# Reworking an antibody interface, one side chain at a time

The target was a bacterial nucleotidyltransferase substrate binding protein, or possibly one domain of it, and the binder was an antibody Fv. Nothing was tested at the bench: all structures and effects on binding were computed.

Target sequence: MEYDLYRSAVIKEFEIILEQSGKLLKKILLPYFHSKKAVDRLVFKDIFRYAGQHGLLNIEEVERWLNYRDNRNITAHDYGFDLAEHTIPLIPLFIEDVNKLIMVINNESQG

Starting design: VH: EVKLHQSGAELVNPGASVKISCKAPGYNIKYHGMEWVKQRPGHGLEWIGEIYPYYGSTNYNEKFKDKATFTADTSSNTAYMQLSSLTSDDSAVYYCAKGALEYWGQGTTVTVSS VL: DIELTQSPSSMYASLGERVTITCKASQDIDKMLNWFQQKPGKSPKTLIYHTSMLQDGVPSRFSGSGSGQDYSLIISSLEFEDMGIYYCLQSSKYPKTFGGGTKLELK

Predicted starting complex, target first:
Amino acid sequence: MEYDLYRSAVIKEFEIILEQSGKLLKKILLPYFHSKKAVDRLVFKDIFRYAGQHGLLNIEEVERWLNYRDNRNITAHDYGFDLAEHTIPLIPLFIEDVNKLIMVINNESQG
Amino acid sequence: EVKLHQSGAELVNPGASVKISCKAPGYNIKYHGMEWVKQRPGHGLEWIGEIYPYYGSTNYNEKFKDKATFTADTSSNTAYMQLSSLTSDDSAVYYCAKGALEYWGQGTTVTVSS
Amino acid sequence: DIELTQSPSSMYASLGERVTITCKASQDIDKMLNWFQQKPGKSPKTLIYHTSMLQDGVPSRFSGSGSGQDYSLIISSLEFEDMGIYYCLQSSKYPKTFGGGTKLELK
């Protein structure tokens, strides 16, 4: 019971942070586009692909962010034990990737 | 405006090493990738690798992993590529470029004497 | 390694002509494809990133399109200053790889 509650809370925080990461990065990418409308139409994966194209993330980081999105979709559609077992092993690396993204976002905001 | 300024041409002996600098006064290299590219006549463009200075992470094309070494000095905002054990095949123009090759340096010609 | 095959390897074209250069990847590269122009004696210049985004300062006669494995660079009306060699690059997987180039010459 207590272990299952921790796993559910971790999954929820993963999904929230993932969504917020995309929203923040989209704002940082705005100067690279000619209109806010073009930016608003970007799907999650394209946000991270564009970040890679501008040298904000390397190829492996972009791939991991795309995989986090794919894993979130698996978690949302699957039931039972497998939902958490796919996401929990990713959390340590996800935290590292989020910390890197925050530093990149802070630098771009100052410029 | 982003401008990348590379060190000047090098004429060197076989077996020597050379270190090419790439100054980036238009942005903070700490938070952006720096790419390195080789161009020989008749061989087109070859990606050597990249450095992301914030974490010191490097990604090398396997072809160049024993040839090239990337470093960066964030205090002087300068990236470096060292080429070691030079042979005539290393005679080329070498470029640095910001990000996914958005902005290119002017190139550095390395000539390895026969 | 992902192989990029550019076509044609060289071509002649007249001023005002619509020019199409293609780049075919050996696998899906998720639109992570850039186009560069190199004039004699100069460093490459980025024209297009992420398949279709024009780099700052690039004339609107240049456009790009594609998805999956198939990508194109289009010059809608060729101008004299467009002569040179054009390269594609994929940045989807390591190592990043260039196409073999397309030499564009005035007819």

Residues are numbered sequentially along each chain, not by an antibody convention.

The starting design sat across several target helices and the loop from Gly55 to Asn58. The heavy chain met that loop, neighbouring His54 and the helix running through Lys100 to Glu108. The light chain covered target Arg49 and Tyr50, while its third binding loop, CDR-L3, reached Ile59, Glu60 and Glu63. Both chains hydrogen-bonded to target Gln53.

Each variant carried one swap and was compared with the best design so far, called the reference. The starting design was the first reference.

## 1. Light-chain Ser92 to Arg

Light-chain Ser92, in CDR-L3, only grazed target Ile59 and Glu63. With arginine in its place, predicted binding was essentially unaffected, and the reference stayed.

Arg92 formed a salt bridge with target Glu63, but neighbouring light-chain Lys93 lost its own bridge to that residue. The swap probably just handed the same interaction from one side chain to another.

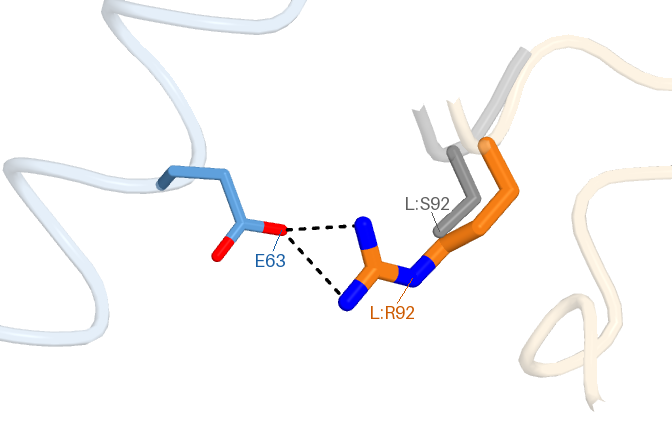
Light-chain Ser92 to Arg beside target Glu63, with the old side chain gray, the new one orange and target residues blue. Only one of the repeated predictions is pictured each time, with dashes for its possible hydrogen bonds; the description keeps to bonds found in a majority of the models.

## 2. Light-chain Tyr94 to Trp

Light-chain Tyr94, also in CDR-L3, lay against target Ile59 and Glu60 and hydrogen-bonded to the Ile59 backbone. Introducing tryptophan was predicted to lower binding sharply, and the swap was dropped.

The variant could not be placed reliably on the target, so its contacts were unknown. Tryptophan is aromatic too, but its wider ring and lack of a hydroxyl may have spoiled a close fit.

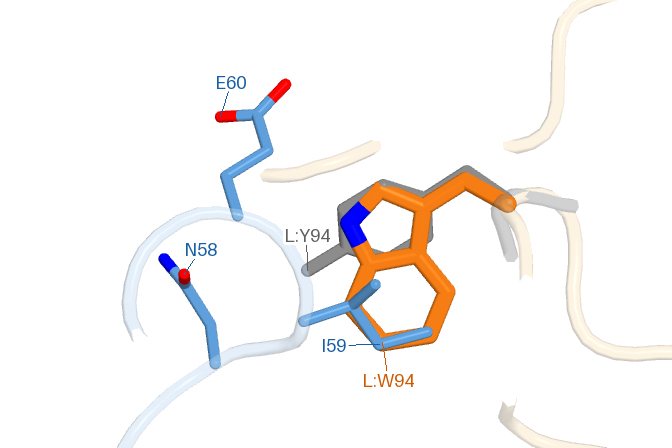
Light-chain Tyr94 to Trp, overlaid on the reference pose near target Asn58, Ile59 and Glu60.

## 3. Heavy-chain Tyr52 to Phe

In CDR-H2, heavy-chain Tyr52 rested on target Leu57 and Asn58, with a hydrogen bond to the Leu57 backbone. The takeaway for phenylalanine was that modelled binding held steady, so the reference kept its tyrosine.

Phe52 lost the hydrogen bond but lay against the same residues. In this pose, the ring apparently mattered more than the hydroxyl.

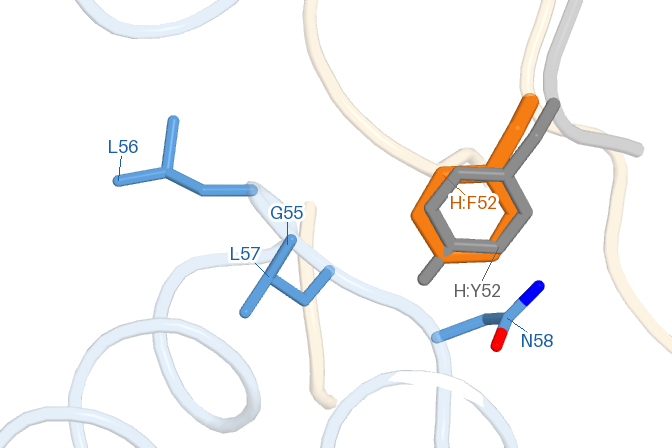
Heavy-chain Tyr52 to Phe beside target Gly55, Leu56, Leu57 and Asn58.

## 4. Light-chain His50 to Arg

Light-chain His50, in CDR-L2, nestled against target Arg49, Tyr50 and Gln53. In the prediction, the arginine variant seemed to bind far less strongly than the reference, and it was set aside.

No dependable pose emerged. A plausible explanation was that a long, positive side chain suited this spot poorly, since it replaced a compact ring next to the target's own positive Arg49.

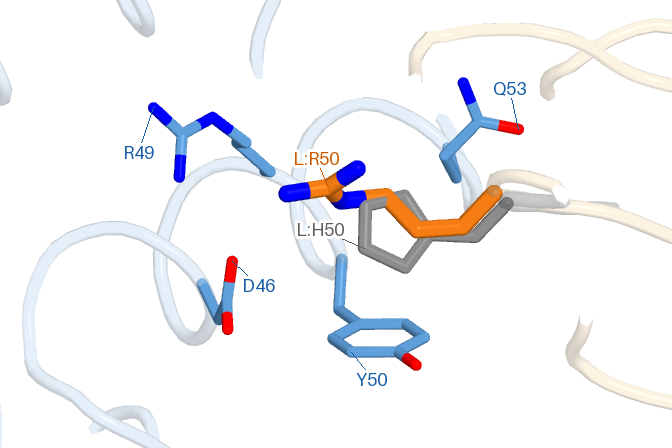
Light-chain His50 to Arg, overlaid on the reference pose near target Asp46, Arg49, Tyr50 and Gln53.

## 5. Light-chain Tyr94 to Lys

This swap put lysine where light-chain Tyr94 touched target Ile59 and acidic Glu60. Predicted binding suffered badly, and tyrosine stayed.

The modelled complex was too uncertain to interpret. Lysine might have paired with Glu60, but that opportunity apparently could not make up for losing the ring and its hydroxyl.

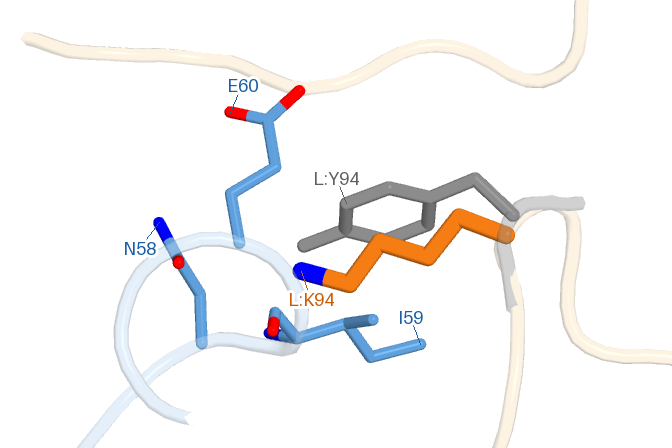
Light-chain Tyr94 to Lys, overlaid on the reference pose near target Asn58, Ile59 and Glu60.

## 6. Heavy-chain Ser57 to Leu

Heavy-chain Ser57, in CDR-H2, made only glancing contact with target Asn58. Introducing leucine lowered predicted binding, and the swap was not kept.

Leu57 likewise only brushed Asn58, so the contacts did not explain the decline. Possibly the hydrophobic side chain was left exposed with nothing to bury itself against.

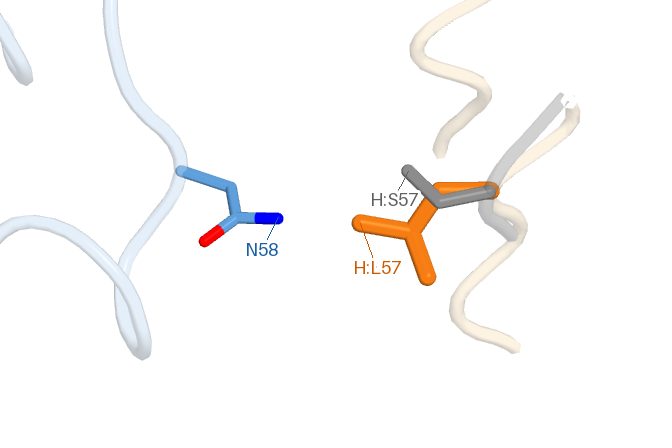
Heavy-chain Ser57 to Leu beside target Asn58.

## 7. Heavy-chain Glu102 to Ser

Heavy-chain Glu102, in CDR-H3, leaned on target His54 and hydrogen-bonded to it. The takeaway for serine was that computed binding deteriorated severely, leaving the reference unchanged.

The variant had no trustworthy placement. Serine is short and uncharged, and probably could not reach the histidine as glutamate had.

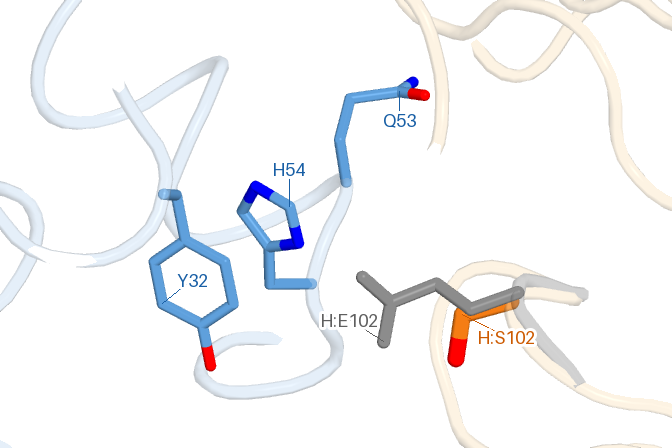
Heavy-chain Glu102 to Ser, overlaid on the reference pose near target Tyr32, Gln53 and His54.

## 8. Light-chain Lys93 to His

Light-chain Lys93 supplied the CDR-L3 salt bridge to target Glu63. The histidine variant was predicted to bind about as strongly as the reference, and was not adopted.

His93 gave up the bridge and merely skimmed target Ile59. That charge pair therefore seemed dispensable, as salt bridges often are when water competes for both partners.

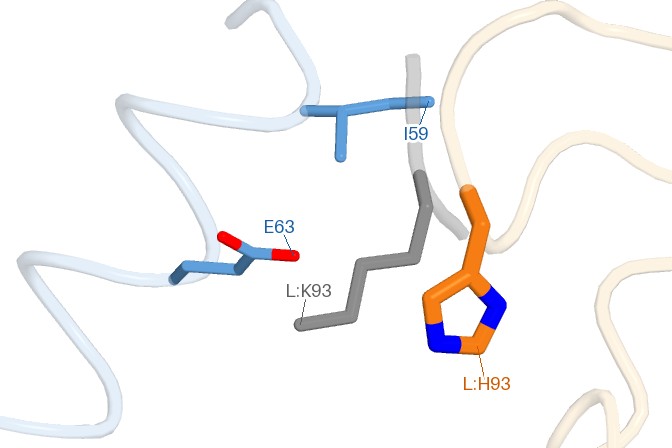
Light-chain Lys93 to His beside target Ile59 and Glu63.

## 9. Light-chain Tyr49 to Asp

Light-chain Tyr49, a framework residue, pressed against target Tyr50 and His54 and hydrogen-bonded to the backbone of target Tyr32. With aspartate there, predicted binding suffered, and the swap was discarded.

Asp49 retained only the contact with Tyr50. Elsewhere, heavy-chain Tyr55 gained a hydrogen bond to target Glu61, but this apparently did not offset the loss of the large ring's reach.

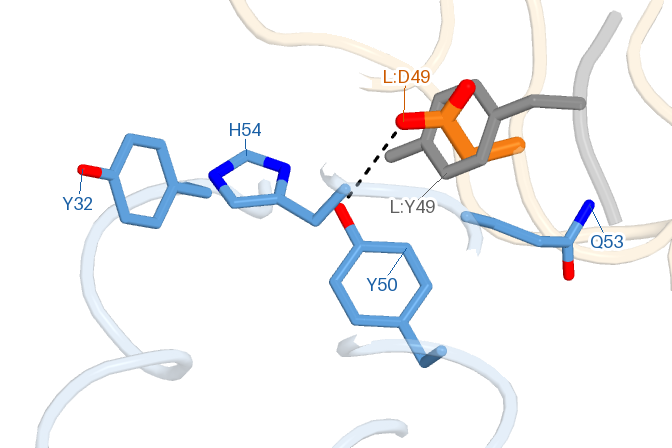
Light-chain Tyr49 to Asp beside target Tyr32, Tyr50, Gln53 and His54.

## 10. Heavy-chain His32 to Arg

Heavy-chain His32, in CDR-H1, touched target Leu56 and hydrogen-bonded to Glu108. Introducing arginine raised predicted binding, and this variant became the reference.

Arg32 formed a salt bridge with target Glu108, lay along Val104 and hydrogen-bonded to the backbones of His54 and Gly55. Its length and charged, donor-rich tip probably let it tie these parts of the site together.

The surroundings shifted too. Heavy-chain Tyr31, Glu50 and Tyr52 gained hydrogen bonds to target Lys100, Asn58 and Glu61, respectively. Meanwhile, heavy-chain Gly33 lost its backbone bond to target Gly55, and heavy-chain Tyr52 and Tyr54 no longer rested on target Leu57 and Met103. The gain may have reflected this whole rearrangement.

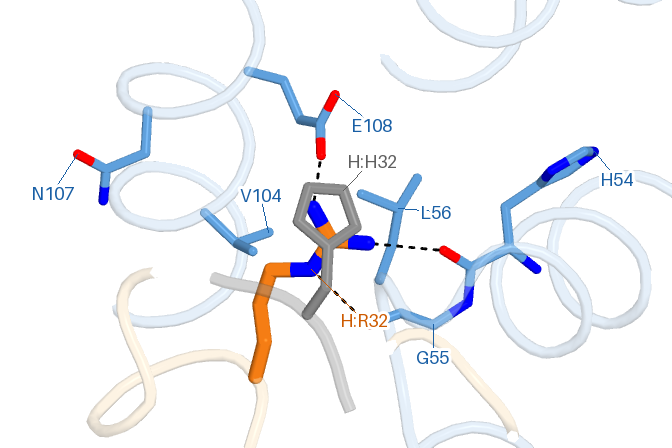
Heavy-chain His32 to Arg among target His54, Gly55, Leu56, Val104, Asn107 and Glu108.

## 11. Heavy-chain Tyr54 to Arg

In the new reference, heavy-chain Tyr54 of CDR-H2 lay against target Glu96 and Lys100 and hydrogen-bonded to the Glu96 backbone. The takeaway for arginine here was a steep fall in predicted binding, so tyrosine remained.

The antibody adopted a different pose, in which Arg54 formed a salt bridge with target Glu108. Losing the ring and placing a positive charge near Lys100 may have disfavored the earlier arrangement.

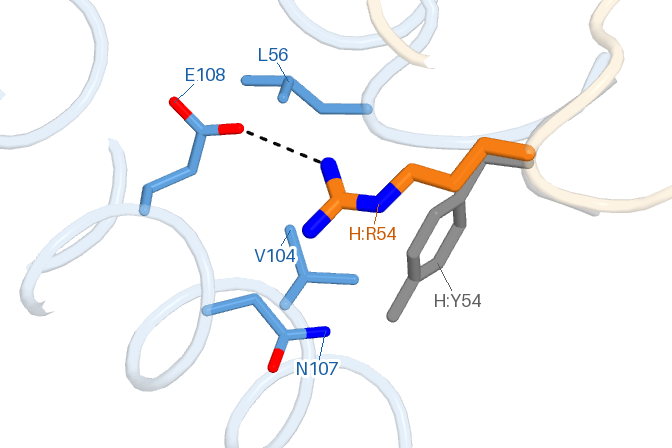
Heavy-chain Tyr54 to Arg, with the reference overlaid on the variant's pose near target Leu56, Val104, Asn107 and Glu108.

## 12. Heavy-chain Gly99 to Ala

Heavy-chain Gly99, in CDR-H3, sat just within reach of target Gln53, His54 and Gly55. In the model, the alanine variant seemed to bind more strongly than the reference. It became the new reference, carrying both heavy-chain Arg32 and Ala99.

Alanine made the same faint contacts, which left the gain unexplained. Its methyl group may have steadied the loop, since alanine allows fewer backbone conformations than glycine.

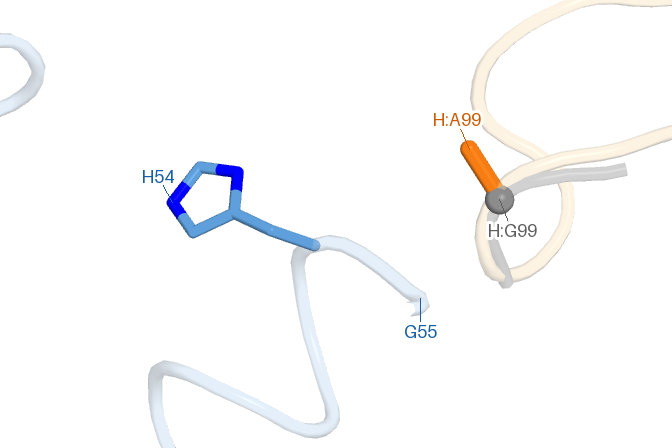
Heavy-chain Gly99 to Ala beside target His54 and Gly55.

## 13. Light-chain Met53 to Phe

Light-chain Met53, in CDR-L2, fitted against the rings of target Phe33 and Tyr50. With phenylalanine, modelled binding suffered, and methionine was retained.

Phe53 touched the same partners, but heavy-chain Tyr54 no longer rested on target Glu96, and light-chain Asp30 lost a salt bridge to target Arg49. The rigid ring may have nudged the antibody where flexible methionine could adapt.

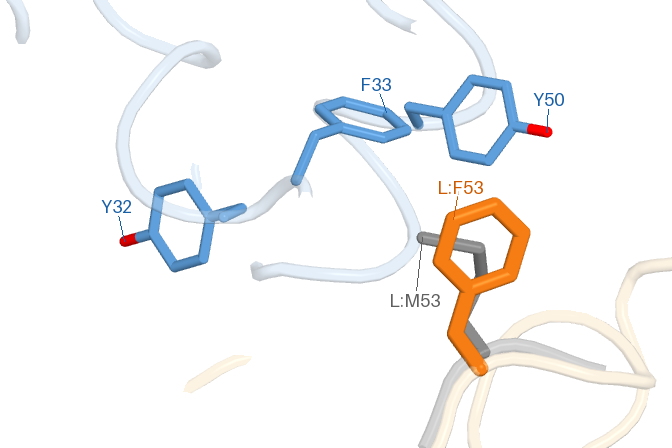
Light-chain Met53 to Phe beside target Tyr32, Phe33 and Tyr50.

## 14. Light-chain Asp30 to Arg

Light-chain Asp30, in CDR-L1, formed salt bridges with target Lys45 and Arg49 and lay against the latter. Introducing arginine was predicted to lower binding greatly, and the swap was rejected.

The variant's position on the target remained uncertain. Reversing the charge most likely turned attraction to this basic patch into repulsion.

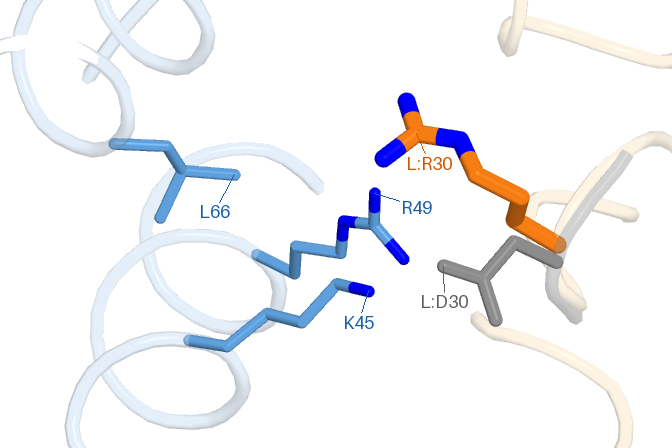
Light-chain Asp30 to Arg, overlaid on the reference pose near target Lys45, Arg49 and Leu66.

## 15. Heavy-chain Arg32 to Tyr

Heavy-chain Arg32 linked target Glu108 and Val104 with the backbones of His54 and Gly55. The takeaway for tyrosine was that predicted binding deteriorated drastically, so arginine stayed.

Tyr32 touched target Leu56 and hydrogen-bonded to Glu108, just as the original histidine had. Some other starting contacts returned, while heavy-chain Tyr31 lost its hold on target Lys100 and Met103, and heavy-chain Glu50 its bond to target Asn58. Neither ring seemed able to reproduce arginine's combination of charge and backbone bonding.

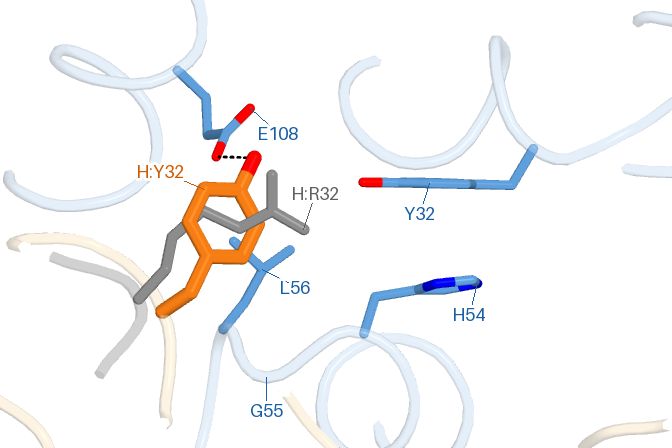
Heavy-chain Arg32 to Tyr, with the reference overlaid on the variant's pose near target Tyr32, His54, Gly55, Leu56 and Glu108.

## 16. Light-chain Tyr94 to Met

Light-chain Tyr94 still lay against target Ile59 and Glu60 and bonded to the Ile59 backbone, and by now it also hydrogen-bonded to Asn58. The methionine variant was predicted to bind far less strongly than the reference, and was not kept.

Met94 preserved only the packing against Ile59. The heavy chain picked up contacts with target Leu56, Met103 and Asn107, but lost hydrogen bonds to Gly55, Asn58 and Lys100. Together with tryptophan and lysine, methionine suggested that this position needed tyrosine's particular pairing of ring and hydroxyl.

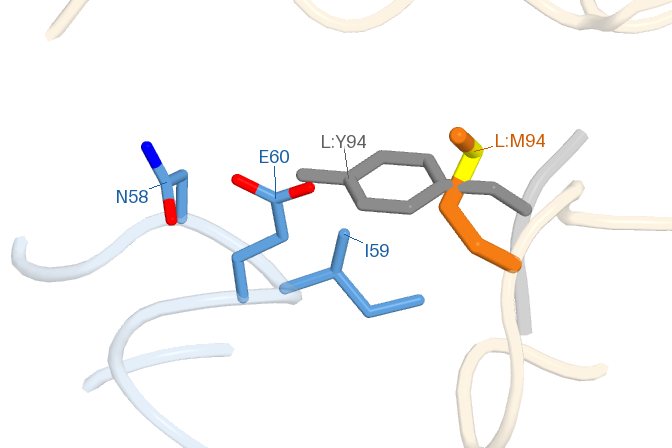
Light-chain Tyr94 to Met beside target Asn58, Ile59 and Glu60.

## The final design

The best design combined heavy-chain His32 to Arg with heavy-chain Gly99 to Ala. It was predicted to bind far better than the starting design, although confidence in its modelled interface was only moderate.

Final design: VH: EVKLHQSGAELVNPGASVKISCKAPGYNIKYRGMEWVKQRPGHGLEWIGEIYPYYGSTNYNEKFKDKATFTADTSSNTAYMQLSSLTSDDSAVYYCAKAALEYWGQGTTVTVSS VL: DIELTQSPSSMYASLGERVTITCKASQDIDKMLNWFQQKPGKSPKTLIYHTSMLQDGVPSRFSGSGSGQDYSLIISSLEFEDMGIYYCLQSSKYPKTFGGGTKLELK

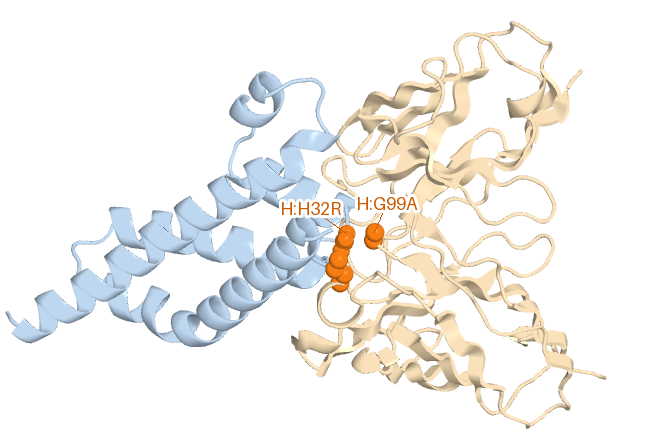
The final complex, with the target pale blue, the binder pale orange and side chains that differ from the start as orange spheres.

## What this target wants from a binder

On the heavy chain, the predictions favored arginine at position 32, spanning target Glu108 and the backbone at His54 and Gly55, and alanine over glycine at 99. They also favored keeping heavy-chain Tyr54 against target Glu96 and Lys100. Heavy-chain Glu102 was strongly preferred to serine in the starting design, though its bond to target His54 was not among the final contacts.

On the light chain, they favored acidic Asp30 facing target Lys45 and Arg49, the rings of Tyr49 and His50 around target Tyr50, Gln53 and His54, flexible Met53 against target Phe33 and Tyr50, and Tyr94 along target Asn58 to Glu60. Light-chain positions 92 and 93 and heavy-chain position 52 tolerated the swaps tried, although heavy-chain Tyr52 made new hydrogen bonds afterwards.

The predictions argued against positive charges near target Arg49, leucine at the peripheral heavy-chain position 57, and trading well-seated tyrosines for charged side chains. A new salt bridge was no guarantee of a predicted gain: the favored arginine also packed against the target and bonded to its backbone.